The target is a glutaredoxin protein from an unclassified Caudoviricetes virus, possibly just one domain of it: MIKTFYTVYTTSAFECPYCKIALDLLRVYGVDFIVKDINIDAGAREEFLAAGHTKVPQCYREDVLIGGSDKLKEHLRMTLVGAQNEAEIERKTKF

The starting binder is a nanobody (VHH): QVQLVETGGGLVQPGGSLKLSCAASGSISSLDYMGWYRQAPGKQRELVATMKRDGTTRSEDSVKGRFTISRDNAKNTVYLQMNSLKPEDTAVYYCNAAEEDYGYTLYWGQGTQVTVSS

Computed backbone of the complex, before any changes:
């Protein structure tokens, strides 16, 4: 059975705090996710550009765009009820 | 809108030198990050050298002491001075930049070929 999973387009070209926030959110909520690094993965970069993106991170639930880390945070709060301590989530993802 | 144009690539003998330039069409004072990357055939793109807005620089260990990143704010240009070139430095060299704006907006240049061959 294939579980619902998330994809985050990130970059390793520099330290990206918003990318870190997005990944930390997914870890704290305990969801399955994959990371596509557009700096080192040409296929991921082509997907990113073909979708019209110019900013990182870009977060997806399967093939549906959520947006950046702020949109991901709201999405997870609204979709995954009762998953974690909200104070801990806020502390770990506060920028 | 920032556009990046690289120049300075070419064919050079081992031990030679090249200086790459990355000219920005807008002010580079708005960029949080500028850097040089390279990609050799069949390999992943790798970091070469970077510079933050405050002037802090970093270089990959394999090029430390041979390559130097610098900038000229008056000319909106970032440079990569490459000395003591080796065949393993052969790659397409890319200039990139990032600007913080609720996330990081990315800019890439088209790349310039550097070939080190006897």
């Amino acid at each position: 059975m294939i579980k619902t999973f998330y994809t985050v387009y990130t970059t390793s070209a520099f330290e990206c705090p918003y990318c870190k926030i997005a990944l930390d959110l997914l870890r704290v909520y305990g969801v399955d996710f994959i990371v596509k690094d557009i700096n080192i993965d040409a296929g991921a970069r082509e997907e990113f550009l073909a979708a019209g993106h110019t900013k990182v991170p870009q977060c997806y639930r399967e093939d549906v765009l959520i947006g950046g880390s702020d949109k991901l945070k709201e999405h997870l709060r609204m979709t995954l009820v009762g998953a974690q301590n909200e104070a801990e989530i806020e502390r770990k993802t506060k920028f | 809108q920032v556009q990046l144009v690289e120049t300075g690539g070419g064919l050079v003998q081992p031990g030679g030198s090249l200086k790459l330039s990355c000219a920005a069409s807008g002010s580079i004072s708005s960029l949080d990050y500028m850097g040089w990357y390279r990609q050799a055939p069949g390999k992943q793109r790798e970091l070469v050298a970077t510079m933050k807005r405050d002037g802090t620089t970093r270089s990959e260990d394999s090029v430390k002491g041979r390559f130097t990143i610098s900038r000229d704010n008056a000319k909106n240009t970032v440079y990569l001075q490459m000395n003591s070139l080796k065949p393993e430095d052969t790659a397409v060299y890319y200039c990139n930049a990032a600007e913080e704006d609720y996330g990081y907006t990315l800019y890439w240049g088209q790349g310039t070929q550097v070939t080190v061959s006897s």

The site on the target takes in the loop residues T11 to C16, I38 to I40 and T54 to P57, along with helix residues such as Y18, L49 and D70. Residues are numbered sequentially along each chain, not by an antibody scheme. All structures are computed, and every change in binding reflects a model's assessment of the interface, not a measurement.

At the start, the nanobody relies mostly on CDR3. Its Y104 and L106 form backbone hydrogen bonds with the target's V56 and T54, while their side chains join the binder's Y33 and A98 around target F14. Binder D101 pairs with target K55, and binder E100 hydrogen-bonds to target Y18. From the framework, Y37 meets target A13 and W108 rests against target I38. Each round mutates the running best, initially this design, and is compared with it.

What happens when D101N removes a negative charge from CDR3?

Prediction: The mutation is predicted to be harmless, with no clear gain, so it is not kept. D101 forms a salt bridge with target K55 and also hydrogen-bonds to it through the backbone. Asparagine retains only the backbone bond, while binder T105 comes into contact with K55. The charge pair therefore seems dispensable.

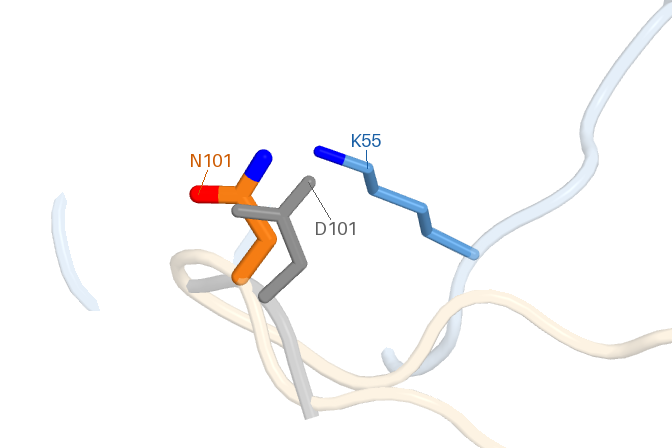
D101N is shown beside target K55, with the old side chain in gray, the new one in orange and the target in blue. Only one of the repeated predictions is pictured each time, with dashes for its possible hydrogen bonds; only those that persist from model to model count as bonds in the text.

How does the design respond to S29G + D54R + R58Y, in CDR1 and CDR2?

Prediction: This variant is predicted to bind worse, and the model cannot place it reliably on the target. None of the original residues has a steady contact there, so lost contacts do not explain the result. An effect on loop shape is possible, but no single mutation can be blamed.

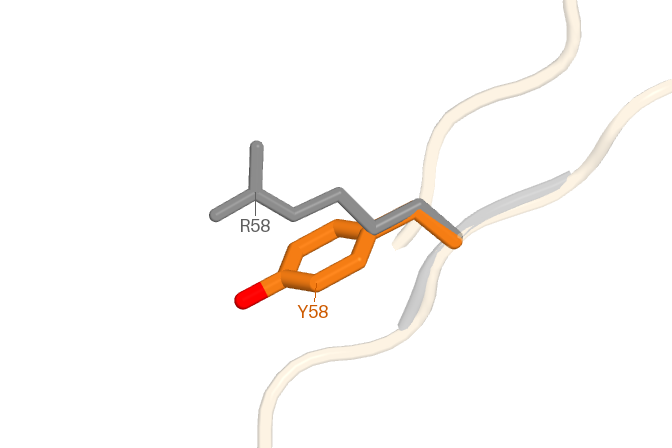
R58Y is shown with the variant overlaid on the earlier pose, with no target residue near enough to draw.

What if D101G takes away that CDR3 side chain altogether?

Prediction: Glycine is predicted to be harmful. The binder's hold on target K55 gives way to an uncertain pose. Since asparagine also lacks the charge and is tolerated, the likelier cause is glycine's flexibility, which may unsettle the backbone that bonds to K55.

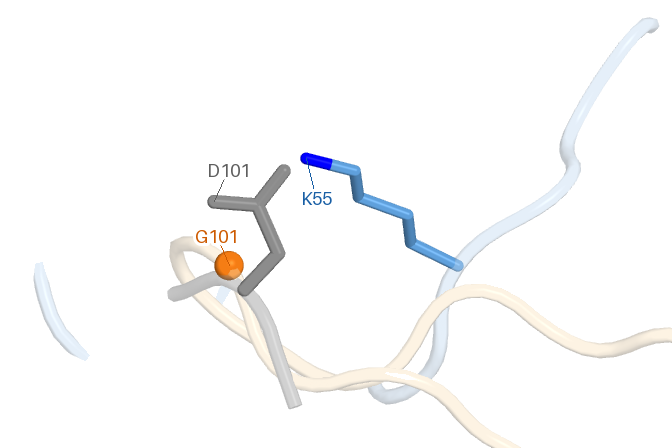
D101G is shown with target K55.

How does Y33L + G103A + L106T fare, spanning CDR1 and CDR3?

Prediction: The combination is predicted to bind worse, with no dependable placement. In the running best, Y33 lies against target F14, G103 just grazes target Y18 and V56, and L106 fits among target F14, I38 and V56. Threonine is shorter and more polar than leucine and may cover that greasy surface poorly, though any of the three mutations could be responsible.

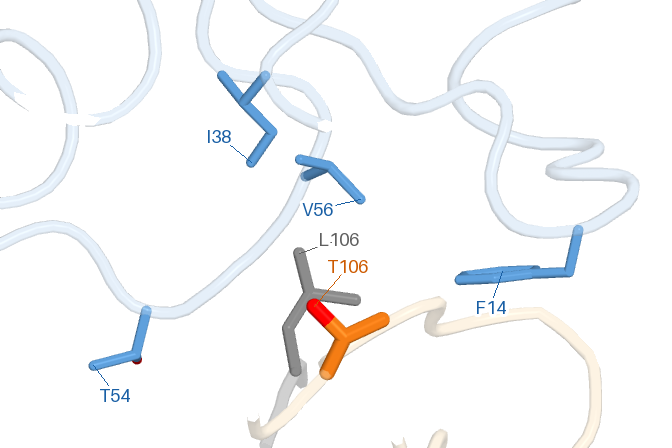
L106T is overlaid on the earlier pose, with target F14, I38, T54 and V56.

What does G103L do on its own in CDR3?

Prediction: It is predicted to be harmful. Glycine only brushes target Y18 and V56, which might suggest room to fill, yet leucine leaves the pose in doubt. Glycine can adopt backbone angles that other residues resist, and the loop may need that freedom just before the backbone bond at binder position 104.

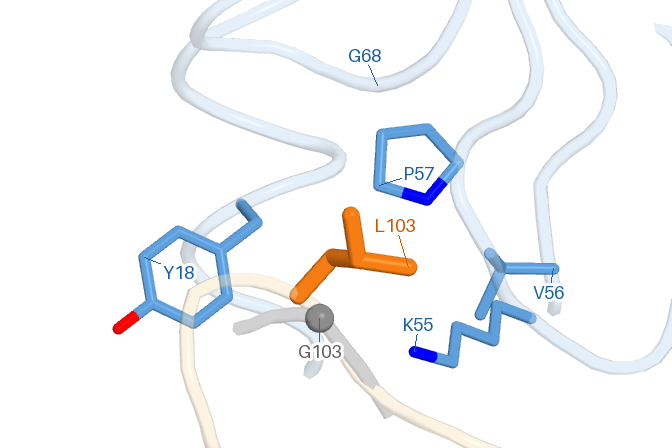
G103L is shown with target Y18, K55, V56, P57 and G68.

Where does Y33D + G103Y + L106I leave the design?

Prediction: Worse binding is predicted, and no clear arrangement emerges. Aspartate brings a charge to a position that touches the nonpolar target F14, tyrosine replaces the glycine near target Y18, and isoleucine moves the branch point of the side chain facing target I38 and V56. Each is a plausible cost, and this round cannot separate them.

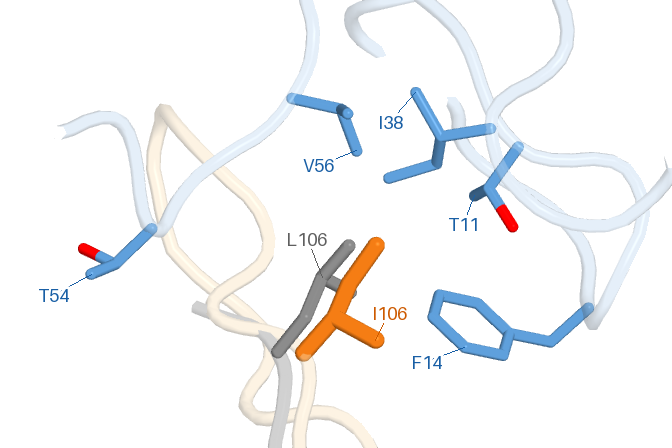
L106I is shown with target T11, F14, I38, T54 and V56.

What is the effect of L106K, which puts a positive charge in CDR3?

Prediction: The nanobody is predicted to bind worse, and its position becomes uncertain. Leucine sits against target F14, I38 and V56 while its backbone bonds to target T54. Those nonpolar side chains offer lysine no partner for its charge, so the spot probably calls for a hydrophobic residue.

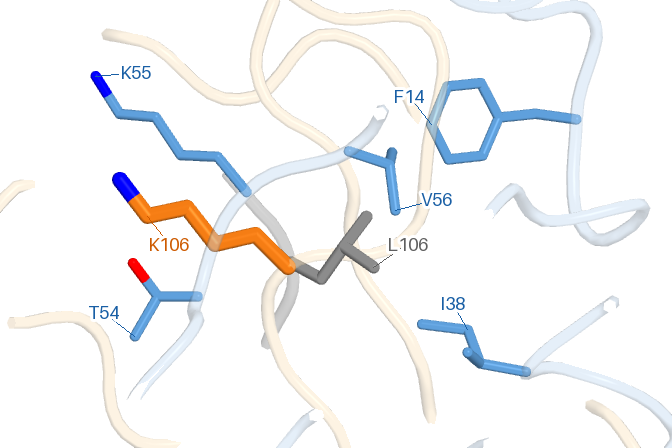
L106K is overlaid on the earlier pose, with target F14, I38, T54, K55 and V56.

And what of Y104R, two residues earlier in the loop?

Prediction: Arginine is predicted to be harmful. The tyrosine lies against target F14, P17 and Y18, with its backbone bonded to target V56, and the variant finds no convincing pose to replace this. A long, charged side chain seems ill suited to such largely nonpolar surroundings.

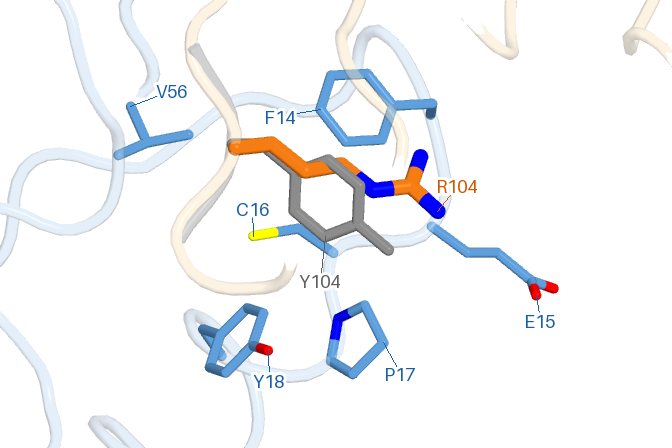
Y104R is overlaid on the earlier pose, with target F14 to Y18 and V56.

What follows when Y33I swaps a CDR1 ring for a branched side chain?

Prediction: The swap is predicted to be harmless but brings no advantage, and the running best stands. Isoleucine touches target F14 as tyrosine does, and binder T105 picks up a contact with target T54. An aromatic ring is apparently not required at binder position 33.

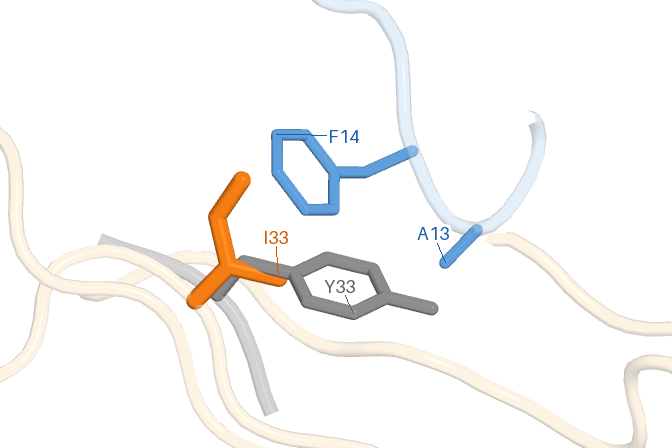
Y33I is shown with target A13 and F14.

How much does L31I, also in CDR1, matter?

Prediction: Binding is predicted to stay about the same, and the mutation is not carried forward. Neither leucine nor isoleucine makes lasting contact with the target, which fits a neutral result for so conservative an exchange.

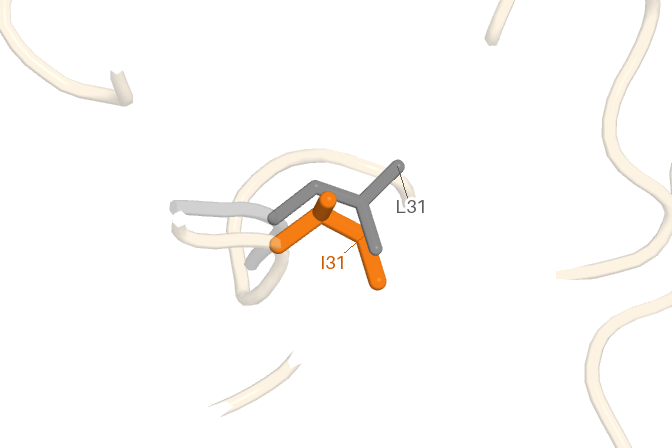
L31I is shown with no target residue close enough to draw.

What does Y104L do to the CDR3 interface?

Prediction: This variant is predicted to bind far better and becomes the running best. Leucine keeps the backbone bond to target V56 and the contact with target F14, but meets target C16 in place of P17 and Y18.

The surroundings shift too. Binder T50 and N96 now touch target F14, and binder K52 forms a salt bridge with target E15. Meanwhile binder E100 lets go of target Y18, and binder L106 leaves F14. A reasonable inference is that the more compact hydrophobic side chain lets the nanobody seat differently, bringing CDR2 into play.

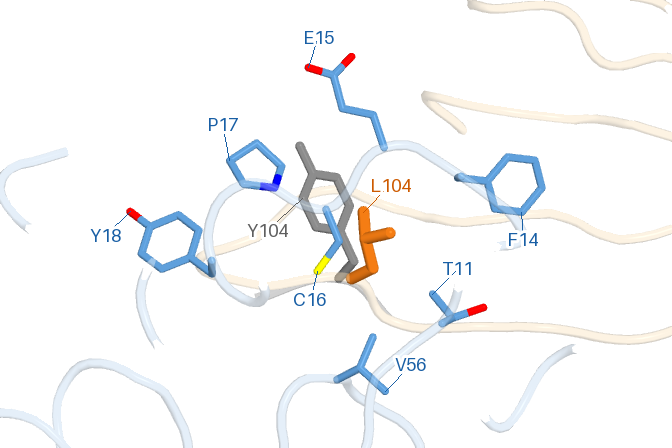
Y104L is shown with target T11, F14 to Y18 and V56.

With leucine in place, how does A98Y + L104M + T105W perform?

Prediction: The trio is predicted to be very harmful, and the model cannot settle on a pose. A98 and L104 both contact target F14, while T105 skims target T54 and K55. Adding large rings and a longer, unbranched chain may crowd this region, but the individual effects are unknown.

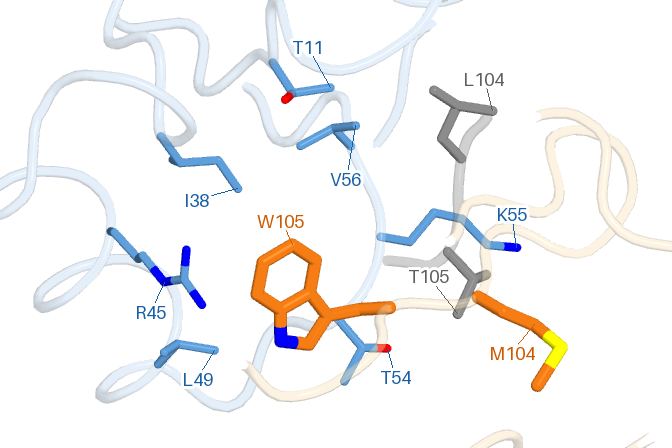
L104M + T105W is overlaid on the earlier pose, with target T11, I38, R45, L49 and T54 to V56.

What happens with serine, in L104S?

Prediction: Far worse binding is predicted, with no reliable pose. Serine is small and polar, so it probably cannot replace leucine's nonpolar contact with target F14 and C16. The benefit of leucine over tyrosine seems to involve more than making room.

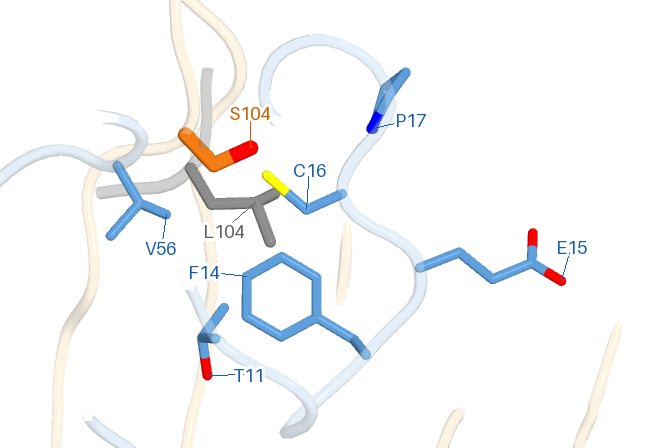
L104S is shown with target T11, F14 to P17 and V56.

What happens with phenylalanine, in L104F?

Prediction: This too is predicted to bind far worse, and its placement is unresolved. Phenylalanine is hydrophobic, but its flat ring may not fit where leucine meets target F14 and C16. Together with the tyrosine, arginine and serine results, this suggests that both shape and nonpolar character matter here.

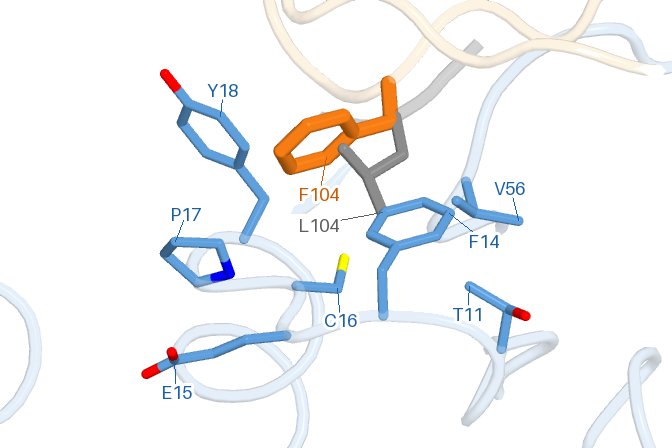
L104F is shown with target T11, F14 to Y18 and V56.

What comes of Y33K + T105S + L106I?

Prediction: These mutations are predicted to be very harmful together, leaving no trustworthy pose. Lysine puts a charge by target F14, serine trims a residue that hardly reaches target T54 and K55, and isoleucine reshapes the side chain now resting on target T11, I38 and V56. Both variants containing L106I fare worse, but it is never tested alone.

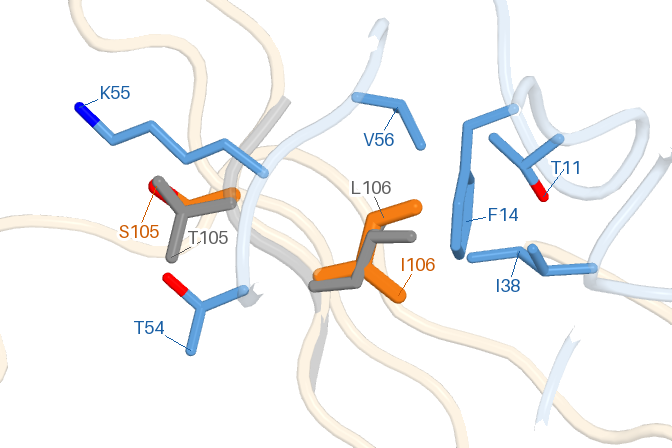
T105S + L106I is shown with target T11, F14, I38 and T54 to V56.

How does histidine, in Y33H, compare with the CDR1 tyrosine?

Prediction: The mutation is predicted to be helpful and joins Y104L in the running best. Histidine lies against target F14 just as tyrosine does, so the contacts do not explain the gain. Its smaller ring may fit more comfortably, although isoleucine, also smaller, is merely neutral in the earlier Y104 background.

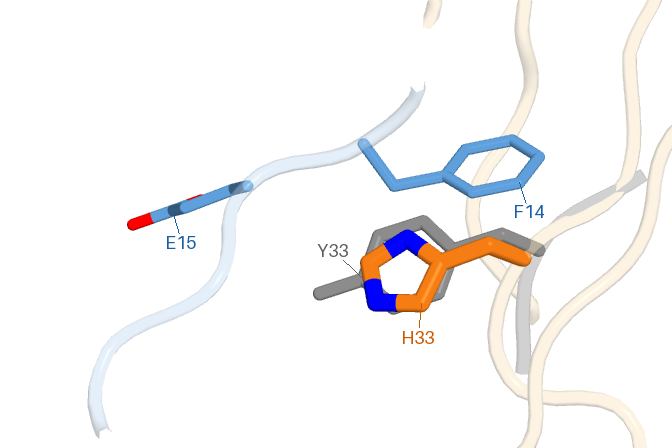
Y33H is shown with target F14 and E15.

What does L31F + D101N + Y102R do across CDR1 and CDR3?

Prediction: The variant is predicted to bind better, and all three mutations are carried forward. Y102 simply rests against target Y18, whereas arginine keeps that contact, hydrogen-bonds to Y18 and forms a salt bridge with target D70. Binder N101 retains the backbone bond to target K55 without the salt bridge, and binder F31 has no steady target contact. Elsewhere, binder Y37 loses a hydrogen bond to the backbone of target S12.

Arginine is an appealing explanation, especially as D101N alone is neutral in the starting design. Still, no variant isolates it, so the credit belongs to the set.

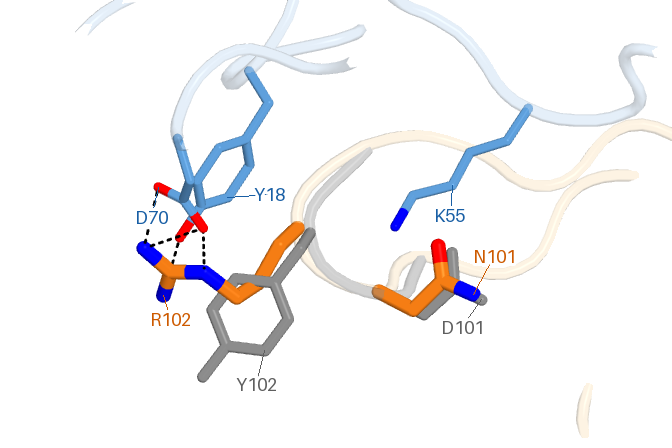
D101N + Y102R is shown with target Y18, K55 and D70.

What does G103Y do alone, in this background?

Prediction: It is predicted to bind far worse and is not kept. Where glycine makes only glancing contact, tyrosine presses against target K55, V56, P57 and G68 and hydrogen-bonds to the G68 backbone. Binder E100 also gains contact with target P17 and Y18.

However, binder N101 loses its backbone bond to target K55. Binder R102 gives up its packing and original hydrogen bond with target Y18, bonding through its backbone instead. The ring seems to win its contacts by displacing the loop, a reminder that added contacts need not improve an interface.

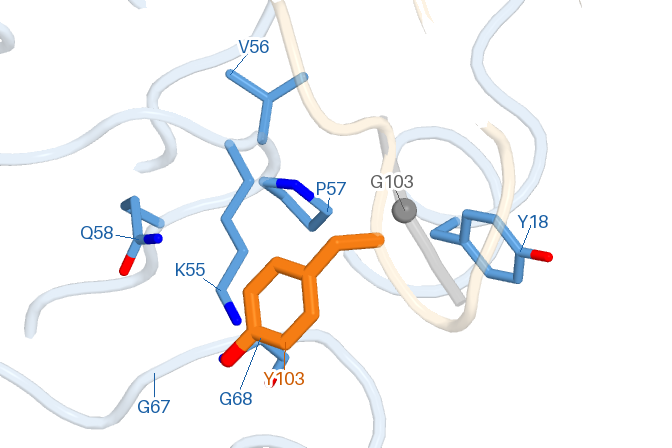
G103Y is shown with target Y18, K55 to Q58, G67 and G68.

The best design overall carries L31F + Y33H + D101N + Y102R + Y104L, has a confidently modelled interface and is predicted to bind far better than the start: QVQLVETGGGLVQPGGSLKLSCAASGSISSFDHMGWYRQAPGKQRELVATMKRDGTTRSEDSVKGRFTISRDNAKNTVYLQMNSLKPEDTAVYYCNAAEENRGLTLYWGQGTQVTVSS

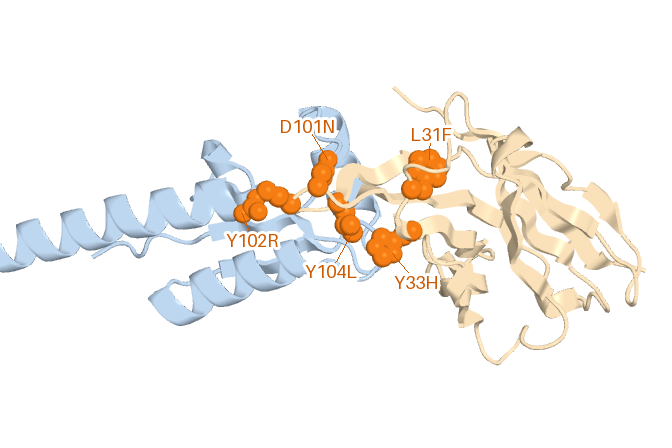
The final complex is shown with the target in pale blue, the binder in pale orange and the side chains that differ from the start as orange spheres.

For this target, the predictions favor a CDR3 whose backbone bonds to target T54, K55 and V56 through binder positions 106, 101 and 104. The clearest preference is for leucine at 104, a medium-sized hydrophobic side chain against target C16. Leucine is also favored at 106, against target T11, I38 and V56, with framework W108 nearby on target I38 and L49. Target F14 is surrounded by binder H33, T50, N96 and A98, with histidine preferred to tyrosine at 33, and binder Y37 holds target A13.

Charge appears useful where it has a partner, as with binder K52 at target E15 and binder R102 at target D70, though neither pairing is tested alone. Binder position 101 can be aspartate or asparagine. The predictions argue against glycine at 101, bulky replacements for the glycine at 103, lysine at 106, and aromatic, positively charged or small polar side chains at 104.